# Reading the surface of cytochrome c-551 with a minibinder

The surface in question on cytochrome c-551, a small bacterial electron carrier, combines a helical stretch with neighbouring loops. Prolines and other nonpolar residues make up much of it, with charged side chains among them. An 88-residue minibinder covers this patch with its first two helices.

Target sequence: MKFKSLMLPTIAAIMACSNVAIAEDVSAMARDKGCLACHGVDKKIVGPVLTDIAAKYKGDAGAADALAAKVKTGGKGVWGPIPMPPNAALSDDELKKLVSWVLAQ

Starting binder: SEEAEEMMRVMMLFMRAAQRSSRLAEHAAEVLSLLGELYEQGHPGILEILREIFSRMREAFRPGSPEERDRALEEAMRRAIEELARLQ

The predicted pose of the binder on its target:
């Protein structure tokens, strides 16, 4: 009888503590996929800095889909004459994570 | 244009190199920054510069062991940084 009461509160406390986030390290994925060779967070390399991309698309509900397509297929013209190489090997899940991360900068 | 196509080929090869380590990624970013400046300036030799750098990077990818390949890539990028800096 006494064991029933003690186990319920303990299990709930453990589950709540285990939700303390291990944030997914999308910045490491951006580095590992080669994005940061061309895109600095706030330092220009050859492509637009990530903070400028986030600012340009602030409040644009279609931006995530449009940017995911650009990352996958490449593009030019929006940011200057140097084209962005395609990243055809990225999965749709990786694209969603990377683009959401870029837009949060 | 031929310059844009060659610049894209070079950037793709440097992205592959950058995926190998943080050290190679840092060198790749420096080479690409210098190339981007020359490209945007319209340097008259940019197409030949891009072709030469592409050829050297392809050779640096050739060694069979990962360790030899990473050393060859780093050496090729370090040389490119020195040569491009003289053109600035």
């Amino acid at each position: 009888m006494k064991f029933k009461s003690l186990m319920l509160p303990t299990i709930a406390a453990i589950m709540a503590c285990s939700n303390v986030a291990i944030a997914e390290d999308v910045s490491a994925m951006a580095r590992d996929k080669g994005c940061l060779a061309c895109h600095g967070v706030d330092k220009k390399i050859v492509g637009p800095v990530l903070t400028d991309i986030a600012a340009k698309y602030k409040g644009d509900a279609g931006a995530a889909d449009a940017l995911a397509a650009k990352v996958k297929t490449g593009g030019k013209g929006v940011w200057g004459p140097i084209p962005m190489p395609p990243n055809a090997a990225l999965s749709d899940d990786e694209l969603k994570k990377l683009v959401s991360w870029v837009l949060a900068q | 244009s031929e310059e844009a196509e060659e610049m894209m080929r070079v950037m793709m090869l440097f992205m592959r190199a950058a995926q190998r380590s943080s050290r190679l990624a840092e060198h790749a970013a420096e080479v690409l920054s210098l190339l981007g400046e020359l490209y945007e300036q319209g340097h008259p030799g940019i197409l030949e510069i891009l072709r030469e750098i592409f050829s050297r990077m392809r050779e640096a990818f050739r060694p069979g062991s990962p360790e030899e390949r990473d050393r060859a890539l780093e050496e090729a990028m370090r040389r490119a940084i020195e040569e491009l800096a003289r053109l600035q």

Every structure here, and every gain or loss in binding, is a computed estimate rather than a measurement. Each variant is built from and compared with the incumbent, the best design so far.

## Binder positions 4 and 29

Binder Ala4, in helix 1, only grazes target Pro83, while Ala29, in helix 2, rests against target Ile45. Would p.Ala4Met/p.Ala29Asp mature affinity?

Prediction: No, it erodes affinity, and the starting design stays. The variant has no reliable docked position. A carboxylate beside nonpolar Ile45 may be costly, but the methionine could also be responsible.

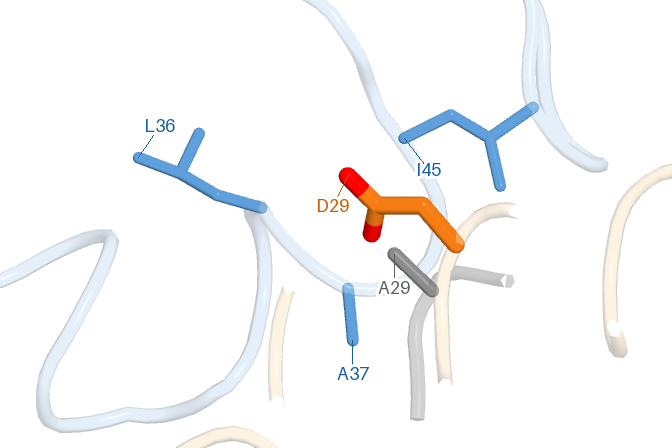
Binder p.Ala29Asp, with the old side chain in gray, the new one in orange, and target Leu36, Ala37 and Ile45 in blue. Each close-up shows one of several predicted models, with close polar atoms joined by dashes; the text counts only contacts that most of the models share.

Take the same binder alanines, near target Pro83 and Ile45. Does p.Ala4Glu/p.Ala29Gln improve binding?

Prediction: Yes, greatly, and this becomes the incumbent. Binder Glu4 forms a salt bridge with target Lys76. Binder Gln29 hydrogen-bonds to the target's Leu36 backbone and lies against its Ala37 and Ile45. Both longer side chains reach polar partners unavailable to alanine, so either or both may explain the gain.

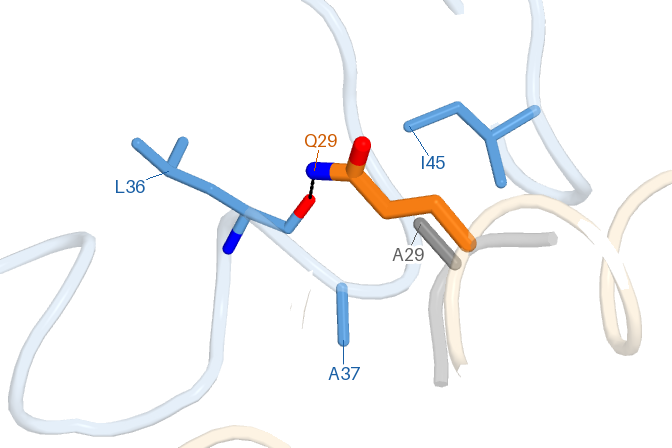
Binder p.Ala29Gln beside target Leu36, Ala37 and Ile45.

Binder Gln29 now combines that backbone bond with nonpolar contact. Does p.Gln29Leu raise, lower or preserve binding?

Prediction: It lowers it sharply, leaving the binder's placement uncertain. Leucine is similar in size, but its side chain cannot hydrogen-bond, which suggests that glutamine's amide matters here.

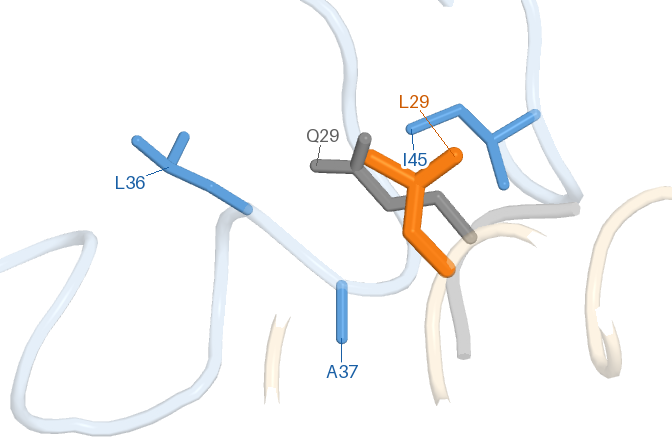
Binder p.Gln29Leu with target Leu36, Ala37 and Ile45.

Besides the links made by Glu4 and Gln29, the binder brushes target Ala37 with Ala18 and meets target Pro81 and Ile82 with Glu40. Is p.Glu4Asp/p.Ala18Leu/p.Gln29Leu/p.Glu40Gln an affinity-maturing change?

Prediction: No, affinity falls steeply, and no dependable complex emerges. Leucine at binder position 29 may be enough to explain this, so we learn little about the other mutations.

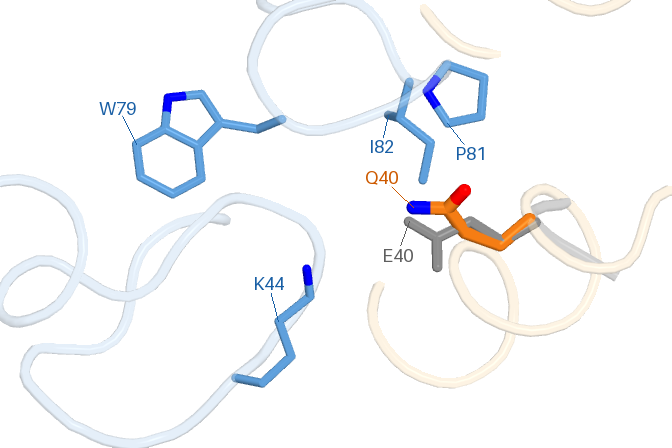
Binder p.Glu40Gln, laid onto the incumbent's pose, near target Lys44, Trp79, Pro81 and Ile82.

## Along the target's proline-rich loop

Binder Met15 sits in helix 1, making only glancing contact with target residues including Gly34, Pro85 and Asn87. Does p.Met15Arg improve binding?

Prediction: Yes, by a wide margin, and the mutation is carried forward. Arg15 settles against target Gly34 and Asn87 and hydrogen-bonds to the backbone of target Pro86. Its long reach and hydrogen-bond donors probably turn a loose contact into an anchor.

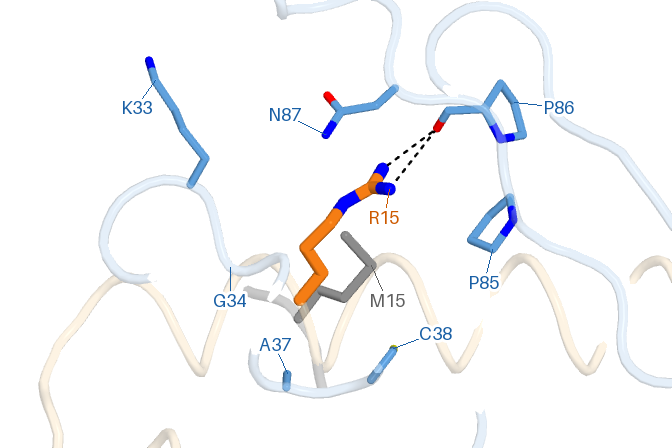
Binder p.Met15Arg among target Gly34, Pro85, Pro86 and Asn87.

Binder Met8 lies on target Pro83 and Pro85, and binder Ser33 on target Ile45. The binder's Ala25, in helix 2, and His43, in a loop, have no lasting target contact. Does p.Met8Ile/p.Ala25Leu/p.Ser33Ala/p.His43Glu raise, lower or preserve binding?

Prediction: It raises it, giving a new incumbent. Ile8 and Ala33 keep their predecessors' partners, Glu43 stays off the target, and Leu25 reaches target Leu36 and Ala37. That added hydrophobic contact is a plausible cause, though it is not tested alone.

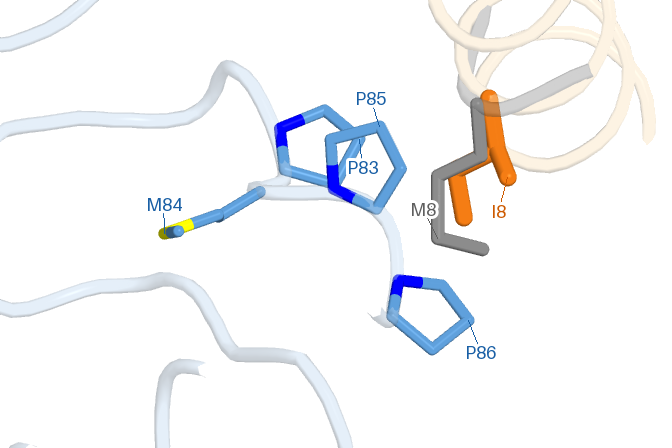
Binder p.Met8Ile beside target Pro83, Met84, Pro85 and Pro86.

Binder Glu4 pairs with target Lys76, and Arg15 now bonds to target Pro86 and Asn87. In binder helix 2, Gly36 skims target Val46 and Ile82, while Glu40 meets target Pro81 and Ile82. Would p.Glu4Lys/p.Arg15Lys/p.Gly36Leu/p.Glu40Arg mature affinity?

Prediction: No, it erodes affinity severely. Lys4 finds the target's Pro81 backbone but loses the salt bridge, Lys15 keeps the Asn87 bond but loses Pro86, and Arg40 puts positive charge near target Lys44. These costs likely outweigh binder Leu36's contact with target Val46.

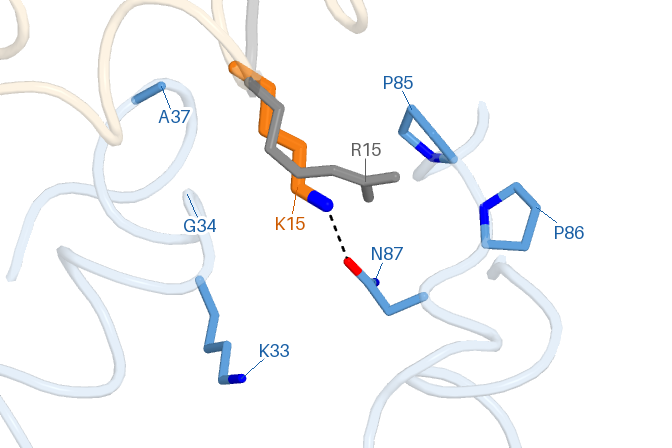
Binder p.Arg15Lys with target Gly34, Pro86 and Asn87.

Binder Glu4 and Arg15 thus keep their links to the target's loop residues. Does p.Glu4Gln/p.Arg15Pro improve binding?

Prediction: No, binding is much worse. Gln4 touches target Pro83 but forms no salt bridge, and Pro15 meets target Gly34 and Ala37 without arginine's hydrogen bonds. Losing those polar links probably hurts, and proline may also strain the helix.

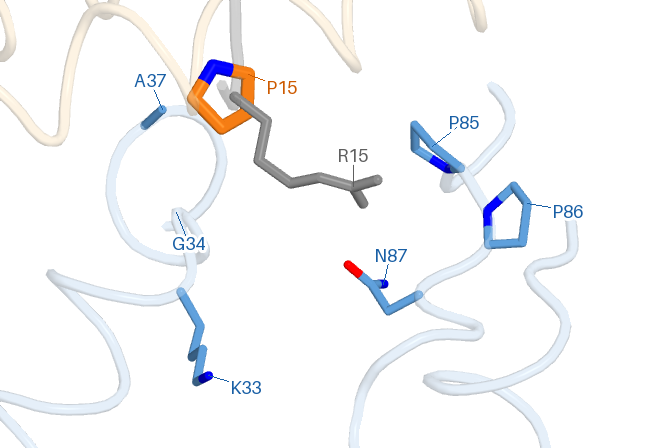
Binder p.Arg15Pro with target Gly34, Ala37, Pro86 and Asn87.

## The hydrophobic middle

Binder Ile8 covers target Pro83 and Pro85, whereas binder Phe14 hardly reaches target Ala37. Does p.Ile8Thr/p.Phe14His raise, lower or preserve binding?

Prediction: It lowers it greatly, and the binder cannot be placed with confidence. Both replacements are more polar, which might weaken contact with the prolines or disturb the binder's own packing.

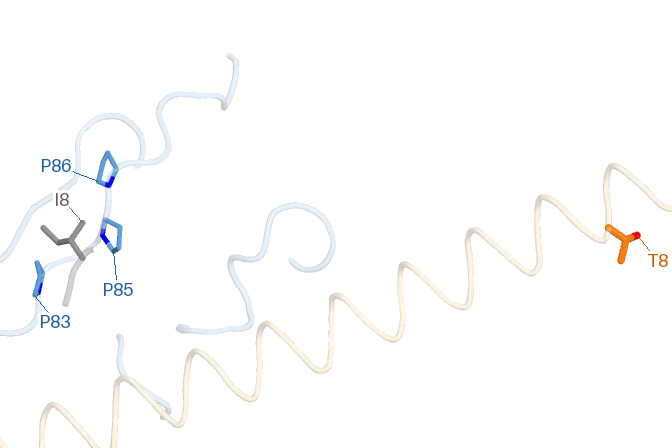
Binder p.Ile8Thr, laid onto the incumbent's pose, beside target Pro83, Pro85 and Pro86.

Binder Met11 spans target Val46, Ile82 and Pro85. In binder helix 2, Leu25 and Gln29 engage target Leu36 and Ala37, and Tyr39 touches target Ile82. Would p.Met11Leu/p.Leu25Ile/p.Gln29Phe/p.Tyr39Ile count as affinity maturation?

Prediction: No, affinity drops heavily. Without a trustworthy structure the cause is unclear. Losing the Gln29 amide is again a suspect, alongside the reshaped nonpolar side chains.

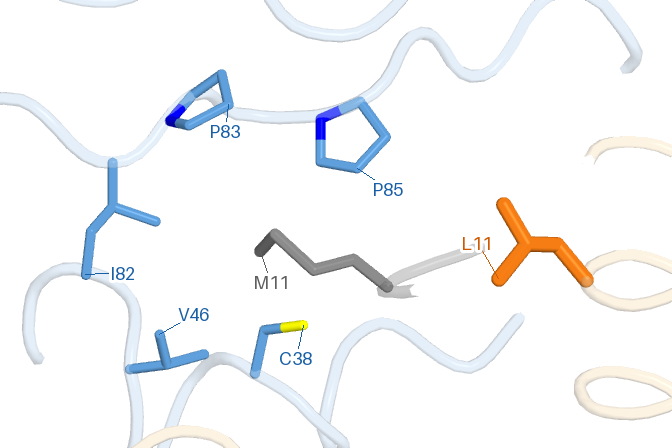
Binder p.Met11Leu, laid onto the incumbent's pose, among target Val46, Ile82 and Pro85.

Binder Met7 sits loosely by target Val46, Ile82 and Pro83, and Met12 rests on target Pro85. Binder Leu25 and Leu32 share target Ala37 and reach target Leu36 and Val46, respectively. Does p.Met7Leu/p.Met12Trp/p.Leu25Tyr/p.Leu32Phe improve binding?

Prediction: No, it makes binding far worse. Yet Leu7 sits more firmly, Trp12 keeps Pro85, Tyr25 bonds to the target backbone at Leu36 and Ala37, and Phe32 adds target Cys38. The contacts do not readily explain the result. Extra bulk may shift the helices, since binder Met11 loses target Val46 and binder Ala33 loses target Ile45.

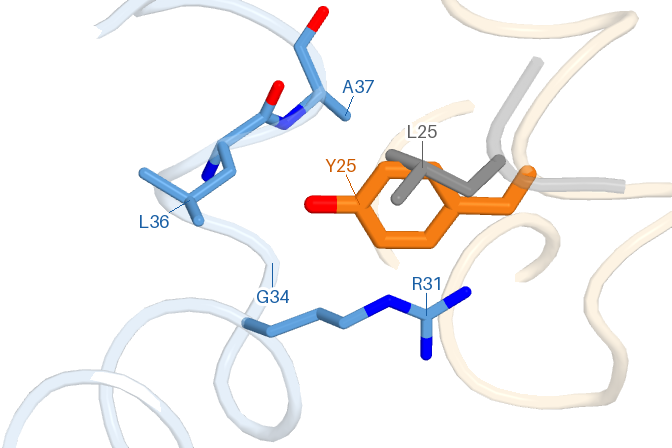
Binder p.Leu25Tyr with target Arg31, Gly34, Leu36 and Ala37.

Binder Met12 leans on target Pro85, while Leu50, in helix 3, makes no consistent contact. Does p.Met12Glu/p.Leu50Met raise, lower or preserve binding?

Prediction: It lowers it. Glu12 still meets Pro85, but binder Met11 slips off target Val46. A charged group may suit the proline ring less well, though an effect of Met50 on the binder's fold is also possible.

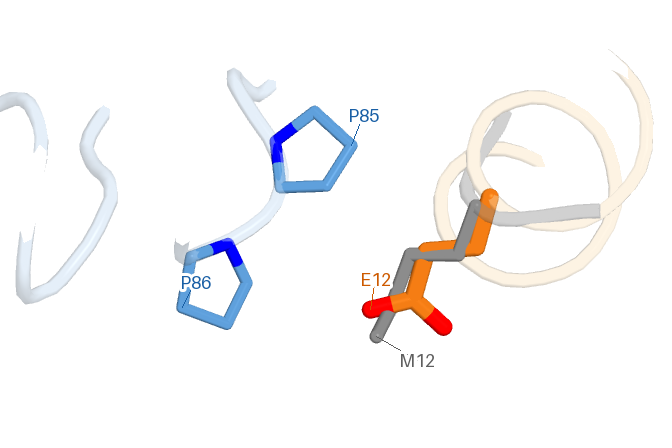
Binder p.Met12Glu beside target Pro85 and Pro86.

Binder Leu32 lies against target Ala37 and Val46, and Glu40 against target Pro81 and Ile82. Binder Phe14 and Gly36 make only faint contact. Would p.Phe14Met/p.Leu32Gln/p.Gly36Ile/p.Glu40Tyr mature affinity?

Prediction: No, the loss is large. Met14 stays peripheral, Gln32 bonds to the target's Ala37 backbone, Ile36 presses on target Val46 and Ile82, and Tyr40 keeps glutamate's partners. However, binder Glu4 loses its packing with target Lys76, as does Ala33 with target Ile45. Polarity at binder position 32 or bulk at 36 may unsettle the fit.

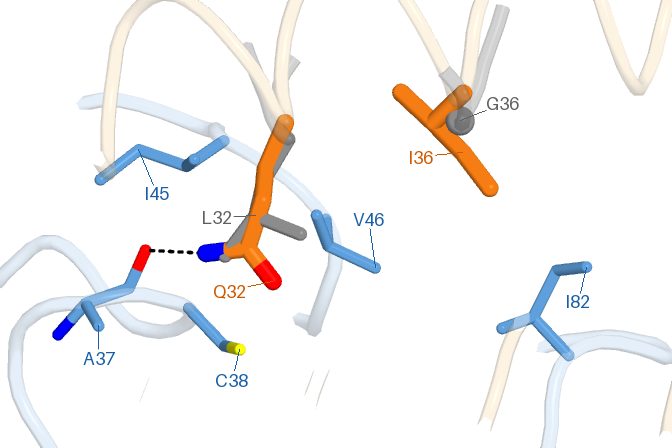
Binder p.Leu32Gln/p.Gly36Ile with target Ala37, Cys38, Ile45, Val46 and Ile82.

## From target Lys33 across to Pro81

Binder Gln19 hydrogen-bonds to the backbone of target Lys33. Binder Leu25, Leu32 and Glu40 cover nonpolar surface including target Leu36, Ala37, Val46 and Pro81. Does p.Gln19Glu/p.Leu25Met/p.Leu32Val/p.Glu40Lys improve binding?

Prediction: No, binding weakens greatly. Met25 adds target Arg31, but Val32 loses target Ala37 and Lys40 loses target Pro81. Glu19 stays beside Lys33 without the backbone bond, probably because a carboxylate cannot donate one. Any of these losses could contribute.

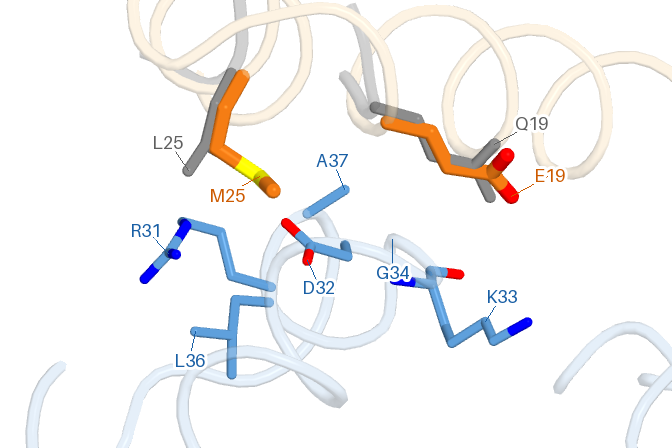
Binder p.Gln19Glu/p.Leu25Met with target Arg31, Lys33, Leu36 and Ala37.

Binder Met11 bridges target Val46, Ile82 and Pro85, with Gln19 holding target Lys33 two helical turns away. Does p.Met11Ser/p.Gln19Asn raise, lower or preserve binding?

Prediction: It lowers it steeply. Ser11 retains only Pro85, and Asn19 bonds to the backbone of target Asp32 instead. Both side chains are shorter, so lost reach is a likely reason.

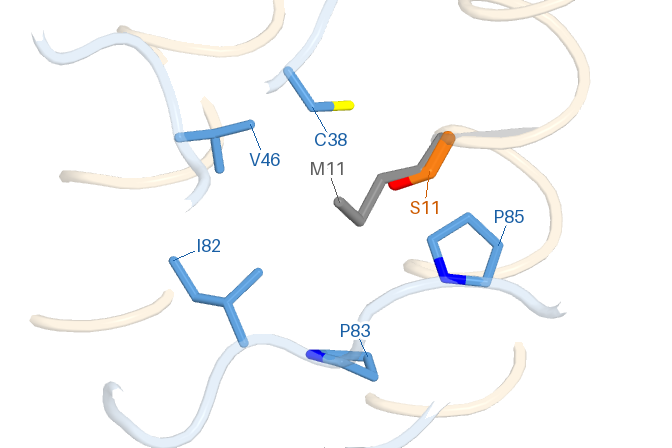
Binder p.Met11Ser among target Cys38, Val46, Ile82, Pro83 and Pro85.

Binder Arg15 bonds to target Pro86 and Asn87, and binder Glu40 lies along target Pro81 and Ile82. Is p.Arg15Ala/p.Glu40Trp affinity-maturing?

Prediction: No, it erodes affinity. Trp40 spreads over the target from Trp79 to Ile82, but Ala15 scarcely reaches the surface. The broader contact apparently fails to repay the lost hydrogen bonds, although tryptophan's own effect remains unknown.

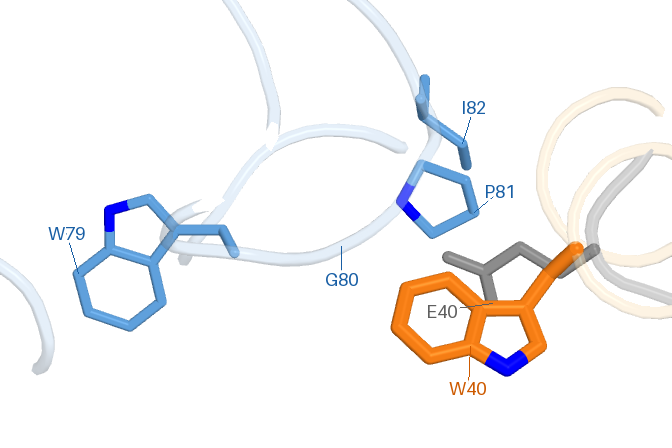
Binder p.Glu40Trp beside target Trp79, Gly80, Pro81 and Ile82.

## The whole interface

The best design overall carries p.Ala4Glu/p.Met8Ile/p.Met15Arg/p.Ala25Leu/p.Ala29Gln/p.Ser33Ala/p.His43Glu. It has a confidently modelled interface and is predicted to bind far better than the start.

Final binder: SEEEEEMIRVMMLFRRAAQRSSRLLEHAQEVLALLGELYEQGEPGILEILREIFSRMREAFRPGSPEERDRALEEAMRRAIEELARLQ

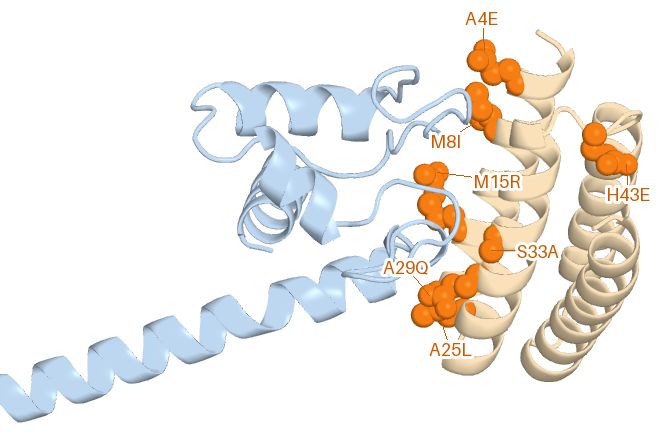
The final complex, with the target in pale blue, the binder in pale orange and the side chains that differ from the start as orange spheres.

The predictions favor a hydrophobic centre bordered by long polar side chains. The clearest evidence, from single mutations, supports hydrogen-bond donors at binder positions 15 and 29: arginine to reach target Pro86 and Asn87, and glutamine for the target's Leu36 backbone. Combined mutations also support binder Glu4 opposite target Lys76 and binder Gln19 at the target's Lys33 backbone.

Between these anchors, the favored binder sets nonpolar Ile8, Met11 and Met12 against the proline-rich loop, and Leu25, Leu32 and Ala33 against target Leu36, Ala37, Ile45 and Val46. Binder Tyr39 and Glu40 cover target Ile82.

The predictions argue against giving up the donors at binder positions 15 and 29. More tentatively, since these changes come in groups, they disfavor positive charge at 4 and 40, polar residues at 8, 11, 12 and 32, and extra bulk at 25, 32 and 36. On this surface, a new contact is no assurance of better predicted binding when existing ones are lost along the way.